The binder covered a surface of a bacterial YruB-family glutaredoxin-like protein made up of a helix and the loops beside it, where exposed methionines and valines lay among positively charged side chains.

Target sequence: MMQVKVFSTKTCPWCVKAKDYLKSLNVSYEDVDVSANREAAMEMVRATKQMGVPVIQIGEKYIVGFDQGAIEKSLREAGII

Starting binder, a 73-residue minibinder: GKEEILEAFIEAFARLSPEKRRAVLEAVFREQGLAYAGYDGYELEELLELIREAFGSYDEAMLRFAYRAVRAQ

The two are predicted to dock like this:
Amino acid sequence: MMQVKVFSTKTCPWCVKAKDYLKSLNVSYEDVDVSANREAAMEMVRATKQMGVPVIQIGEKYIVGFDQGAIEKSLREAGII
Amino acid sequence: GKEEILEAFIEAFARLSPEKRRAVLEAVFREQGLAYAGYDGYELEELLELIREAFGSYDEAMLRFAYRAVRAQ
Repeated sequence: MMQVKVFSTKTCPWCVKAKDYLKSLNVSYEDVDVSANREAAMEMVRATKQMGVPVIQIGEKYIVGFDQGAIEKSLREAGII
Repeated sequence: GKEEILEAFIEAFARLSPEKRRAVLEAVFREQGLAYAGYDGYELEELLELIREAFGSYDEAMLRFAYRAVRAQ
């Protein structure tokens, strides 16, 4: 399943950078505000064992933090770019 | 060991006010290059469950950092 989600909050500078990067590549993504959605926050923690944001989900893979190289690599492996 | 450090962190963390709990988590997440994900309003028991899940995966250095952060409050 080719799905891109960004687990974020509105006040998170690195979350803004991650979303801007995806936009620069014309990658569609779902923006999930974990501060407004307790279930999303819990999903994120159980999947990644991390409580902080951003987390970028590409298909079944999760990238913790704004790691541009890892994001680009995962997008290419998934055929999204 | 790591288990004792985590339990010591949890004991100290549980005694903090909600505002100080947030400050500790912000510091821990910032050390990892992450931002606070908005856990204000969580029941303490629920928050501790998440902490055990996440911090249980930390290496000893990160747990010691977390412990220093909670003791600084």

All structures and effects on binding here were a model's predictions, presumably reasonable but never measured. The binder met the target with its second helix, its third helix and the loop between them.

## Mutant 1

L34Q, L50G and I51E replaced three hydrophobic binder residues. Leu34 in the loop had touched target Gly52 and Val64. In the third helix, Leu50 had rested on target Met42, Val45 and Met51, and Ile51 on that same Met51. Engineered into the starting design, the swaps were predicted to loosen binding greatly. The binder could not be placed reliably, plausibly because glycine and polar side chains covered a nonpolar surface poorly.

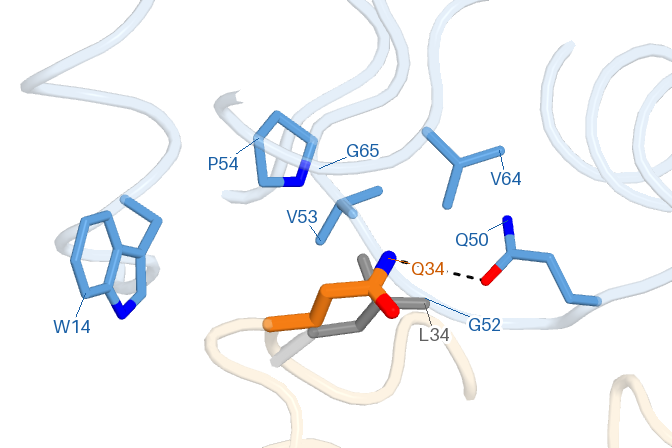
L34Q near target Gly52 and Val64, with the old side chain gray, the new one orange and target residues blue. These views use one predicted model apiece and draw its polar contacts as dashes; some don't hold up in repeat predictions, and the text doesn't count them.

## Mutant 2

A37E and G41N changed the loop, where Ala37 had touched target Val53 and the Gly41 backbone had hydrogen-bonded to target Arg38. What the pair did to predicted binding was strengthen it, and this mutant became the running best. Glu37 hydrogen-bonded to target Thr11, while Asn41 kept the backbone bond and added one to the backbone of target Ser35. These bonds may have outweighed contacts lost at target Gln50 and Gly52.

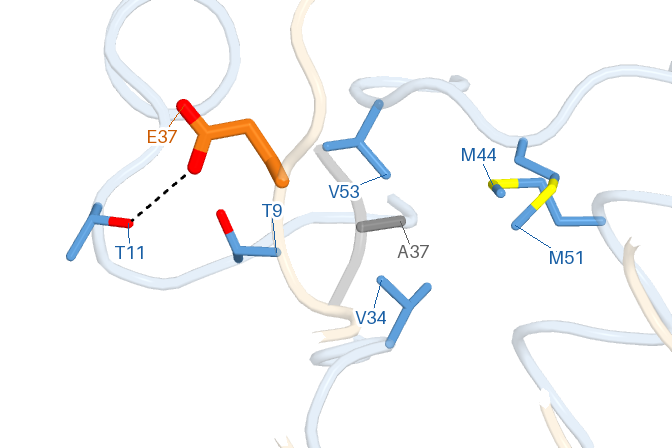
A37E near target Thr9, Thr11 and Val53.

## Mutant 3

F29M and L50M replaced second-helix Phe29, which had touched target Met51, and Leu50, which had spanned target Ala41, Met42, Val45 and Met51. The mutant's modelled grip was looser than before. Both methionines still reached target Met51, but position 50 lost target Ala41. The more flexible side chains perhaps fitted less snugly.

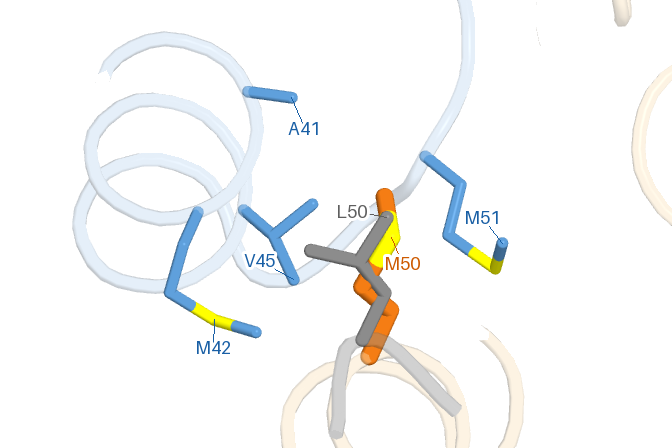
L50M among target Ala41, Met42, Val45 and Met51.

## Mutant 4

A35E changed a loop residue that then had no stable contact, and S57A removed a third-helix hydrogen bond to the backbone of target Lys49. Predicted affinity turned out higher, and both swaps were carried forward. Ala57 still leaned on target Lys49 and Glu35 found no consistent partner, so the contacts did not explain the gain.

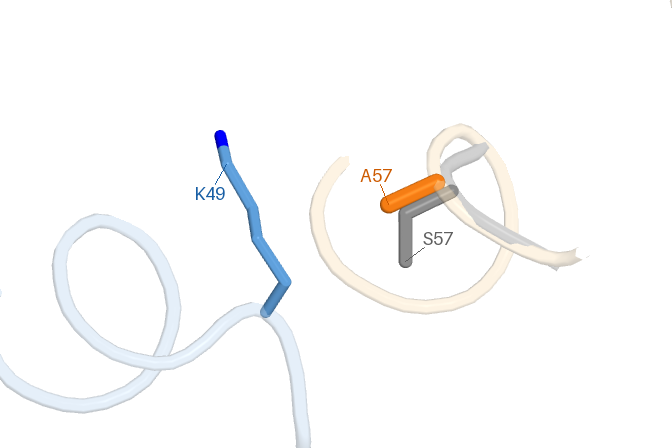
S57A beside target Lys49.

## Mutant 5

G38T and Y39M altered the loop. Gly38 had grazed target Thr9 and Ser35, while Tyr39 had lain against target Met51 and hydrogen-bonded to its backbone. The model reported severely impaired binding. Thr38 made no lasting contact, and Met39 touched target Val34, Met44 and Met51 without the hydrogen bond. Losing either that bond or glycine's backbone freedom could have unsettled the loop.

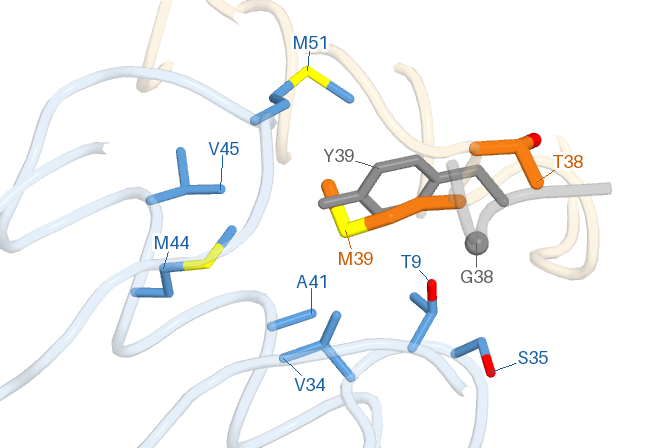
Y39M and G38T near target Val34, Ser35, Met44 and Met51.

## Mutant 6

A12R, F29I and E37A came together. First-helix Ala12 had no regular partner, Phe29 had touched target Met51, and Glu37 had bonded to target Thr11 and touched Cys12. This binder was predicted to outbind the running best, and replaced it. Ile29 reached target Met51 and Gly52, Ala37 settled on target Val34 and Val53, and Arg12 stayed unengaged. Binder Leu25 and Leu34 also gained contacts, suggesting better nonpolar packing, though no single swap could be credited.

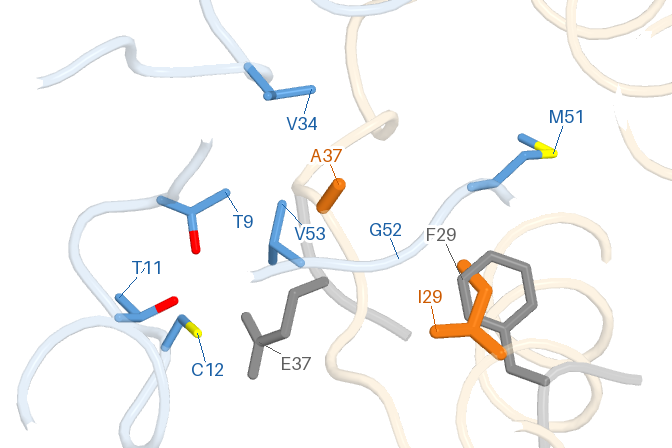
E37A and F29I near target Thr11, Val34, Met51, Gly52 and Val53.

## Mutant 7

A37N replaced the alanine on target Val34 and Val53, and E46Y replaced a third-helix glutamate salt-bridged to target Arg38. Built into the running best, the swaps greatly loosened computed binding. Asn37 left the valines for target Thr9. Tyr46 touched target Arg38 and Met42 and bonded to the arginine's backbone, probably poor compensation for the lost charge pair and valine packing.

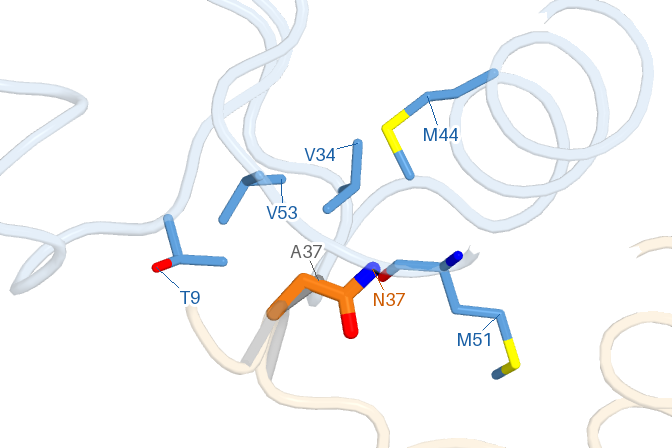
A37N near target Thr9, Val34 and Val53.

## Mutant 8

R21K, E35P and Y42W were combined. Second-helix Arg21 had no stable contact. Glu35 by now touched target Cys12, Trp14 and Val53, pairing backbones with the valine. Loop residue Tyr42 had bonded to the backbone of target Val34 and touched Ser35, Arg38 and Ala41. Their predicted effect was to weaken binding sharply. Lys21 remained unengaged, Trp42 bonded to target Ser35 instead, and Pro35 only touched target Val53. Proline lacks an amide hydrogen, which may explain the missing backbone bond.

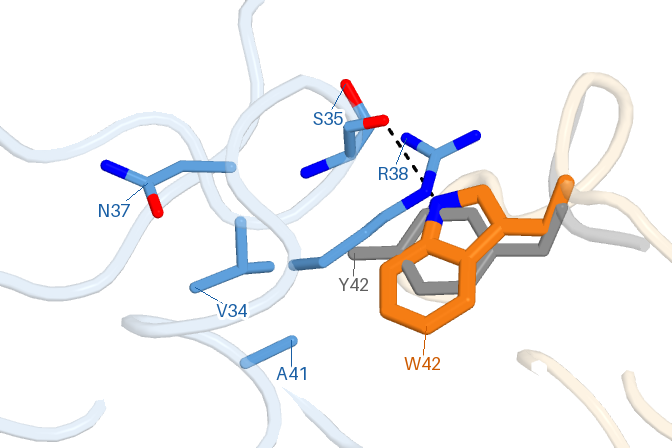
Y42W near target Val34, Ser35, Arg38 and Ala41.

## Mutant 9

N41Y and Y42H changed Asn41, whose backbone had bonded to target Arg38, and Tyr42, which had lain along the target helix. The mutant's predicted grip was looser than before. Tyr41 took over the bond to target Val34, but His42 touched only target Arg38. The smaller ring probably covered the helix less well.

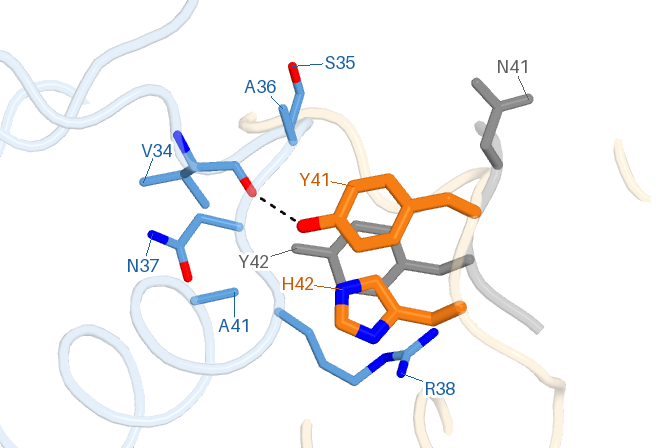
Y42H and N41Y near target Val34, Ser35 and Arg38.

## Mutant 10

L50V shortened the leucine spanning target Ala41, Met42, Val45 and Met51, while A54L enlarged a third-helix alanine lying against target Gln50 and Met51. Computed affinity turned out far lower. Val50 lost target Ala41 and Val45, and Leu54 added target Val45 and Lys49. Moving bulk along the helix may have shifted the binder, since its loop lost contacts too.

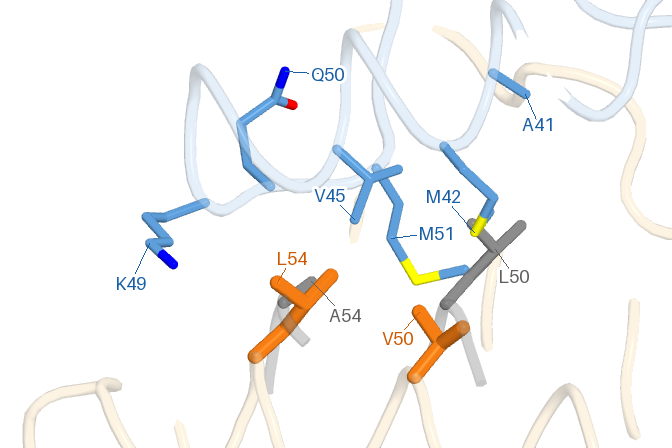
A54L and L50V near target Ala41, Val45, Lys49 and Met51.

## Mutant 11

N41W, Y42Q and A54S replaced the loop residues bonded to target Arg38 and Val34, plus the alanine on target Gln50 and Met51. The model indicated greatly impaired binding. Trp41 lay on target Ala41 and Met42, Gln42 had no lasting partner, and Ser54 traded target Met51 for Lys49. Polar replacements at 42 and 54 likely gave up useful packing.

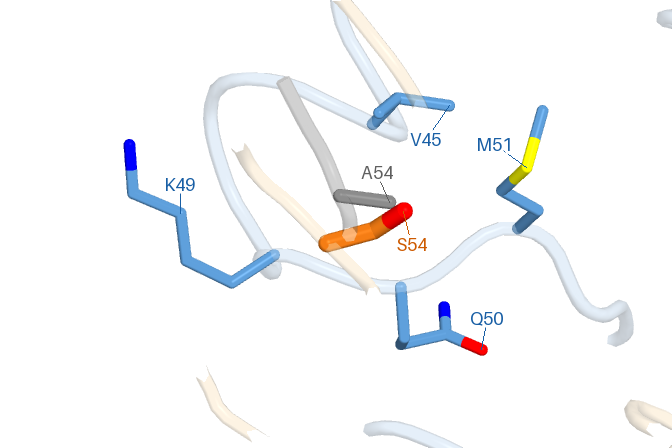
A54S near target Lys49, Gln50 and Met51.

## Mutant 12

E35A, E53R and A54R made the binder more positive. Glu35 had touched target Cys12, Trp14 and Val53; third-helix Glu53 had touched target Val45 and Arg46 and salt-bridged Lys49; Ala54 had met target Gln50 and Met51. This binder was predicted to fall far short of the running best. No reliable bound arrangement emerged, perhaps because the arginines crowded a surface that was already positive.

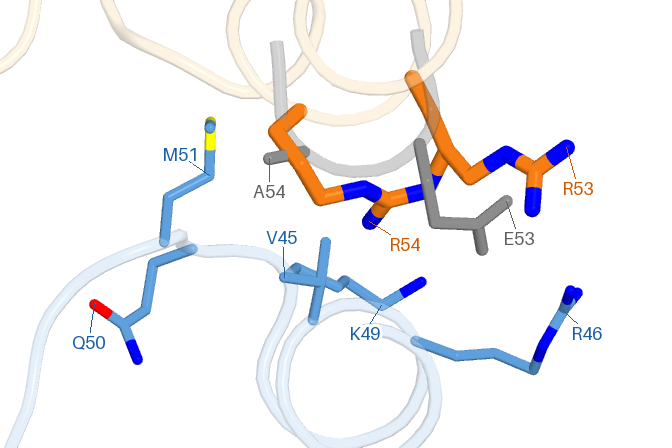
A54R and E53R near target Arg46, Lys49 and Met51.

## Mutant 13

L50F and I51M changed neighbors that had both touched target Met51, with Leu50 also covering target Ala41, Met42 and Val45. Introduced into the running best, they loosened modelled binding. The new methionine kept the isoleucine's contact, but Phe50 lost target Val45. A flat ring may have suited this patch less than a branched chain.

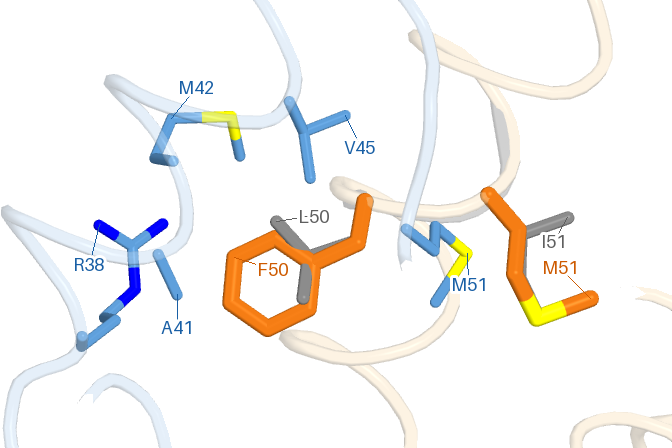
L50F and I51M near target Met42, Val45 and Met51.

## Mutant 14

A37Y and L50F put rings in place of the alanine on target Val34 and Val53 and the leucine on the target helix. What they did to expected binding was weaken it greatly. Tyr37 lay on target Thr9, Thr11, Cys12 and Pro13, and Phe50 again missed target Val45. The steeper fall than in the previous mutant suggested that tyrosine was too large for the alanine's niche.

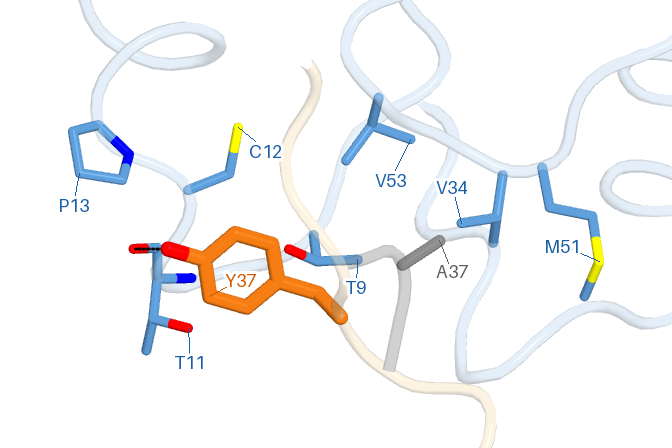
A37Y near target Thr9, Thr11, Cys12, Pro13 and Val53.

## Mutant 15

A23R, E35P and Y42V changed an unengaged second-helix alanine and the loop residues bonded to the backbones of target Val53 and Val34. The mutant's computed grip was much looser than before. Arg23 found no partner, Pro35 touched only target Trp14, and Val42 only target Ser35. Losing both hydrogen bonds probably left the loop poorly anchored.

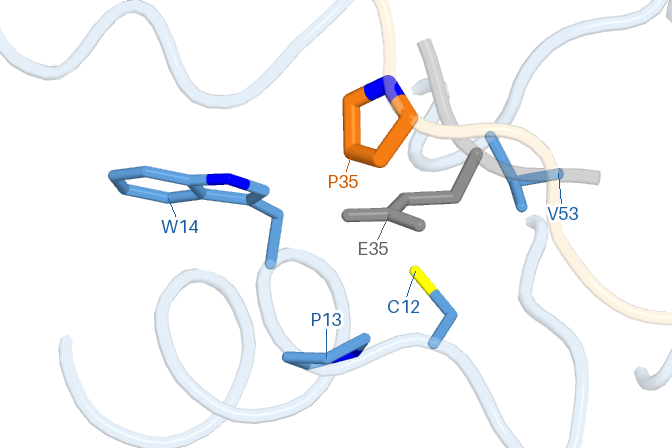
E35P near target Cys12, Pro13, Trp14 and Val53.

## Mutant 16

Q32H and Y42M replaced second-helix Gln32, which had only brushed target Gln50, and the tyrosine against target Val34, Ser35, Arg38 and Ala41. Predicted affinity turned out lower. His32 rested on target Gln50, but Met42 in the binder kept only target Arg38. The tyrosine's ring and hydrogen bond were likely missed.

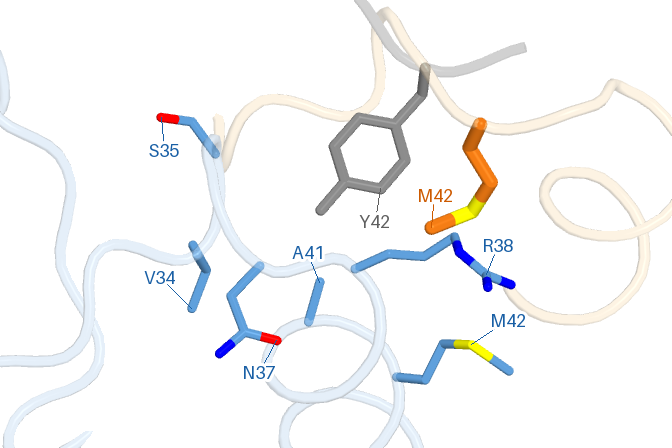
Y42M near target Val34, Ser35, Arg38 and Ala41.

## What the target favored

The best design overall was mutant 6, predicted to bind far better than the start. It carried A12R, F29I, A35E, G41N and S57A, with position 37 back to alanine.

Final sequence: GKEEILEAFIERFARLSPEKRRAVLEAVIREQGLEYAGYDNYELEELLELIREAFGAYDEAMLRFAYRAVRAQ

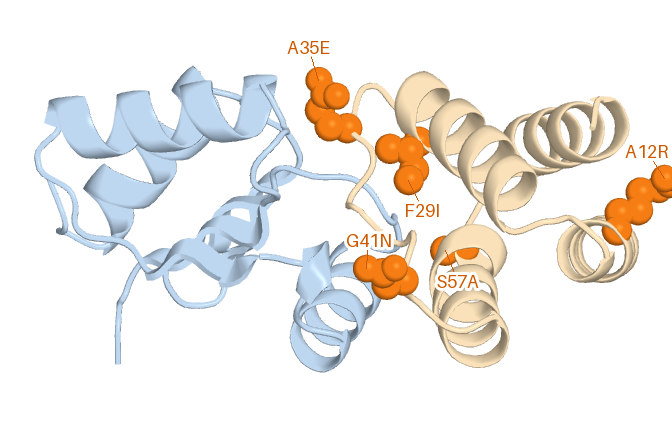
The whole final complex, with the target pale blue, the binder pale orange and side chains that differ from the start as orange spheres.

Because swaps always came in groups, the preference at each position remained an inference. The predictions favored nonpolar cover around target Met51 and its neighbors, supplied by binder Leu25, Ile29, Leu34, Leu50 and Ile51, with a small alanine at 54. They also favored acidic residues alongside, where binder Glu46, Glu49 and Glu53 paired with target Arg38, Arg46 and Lys49, respectively.

In the binder's loop, they favored a residue at 35 able to pair backbones with target Val53, a small nonpolar side chain at 37, a backbone bond from 41 to target Arg38, and tyrosines at 39 and 42 that both packed and hydrogen-bonded. The changes to avoid, judging by the mutants predicted to bind less well, were proline at 35, bulk at 37 or 54, replacement of either tyrosine or of Leu50, polar residues on the hydrophobic patch, and positive charge facing the target's basic side chains.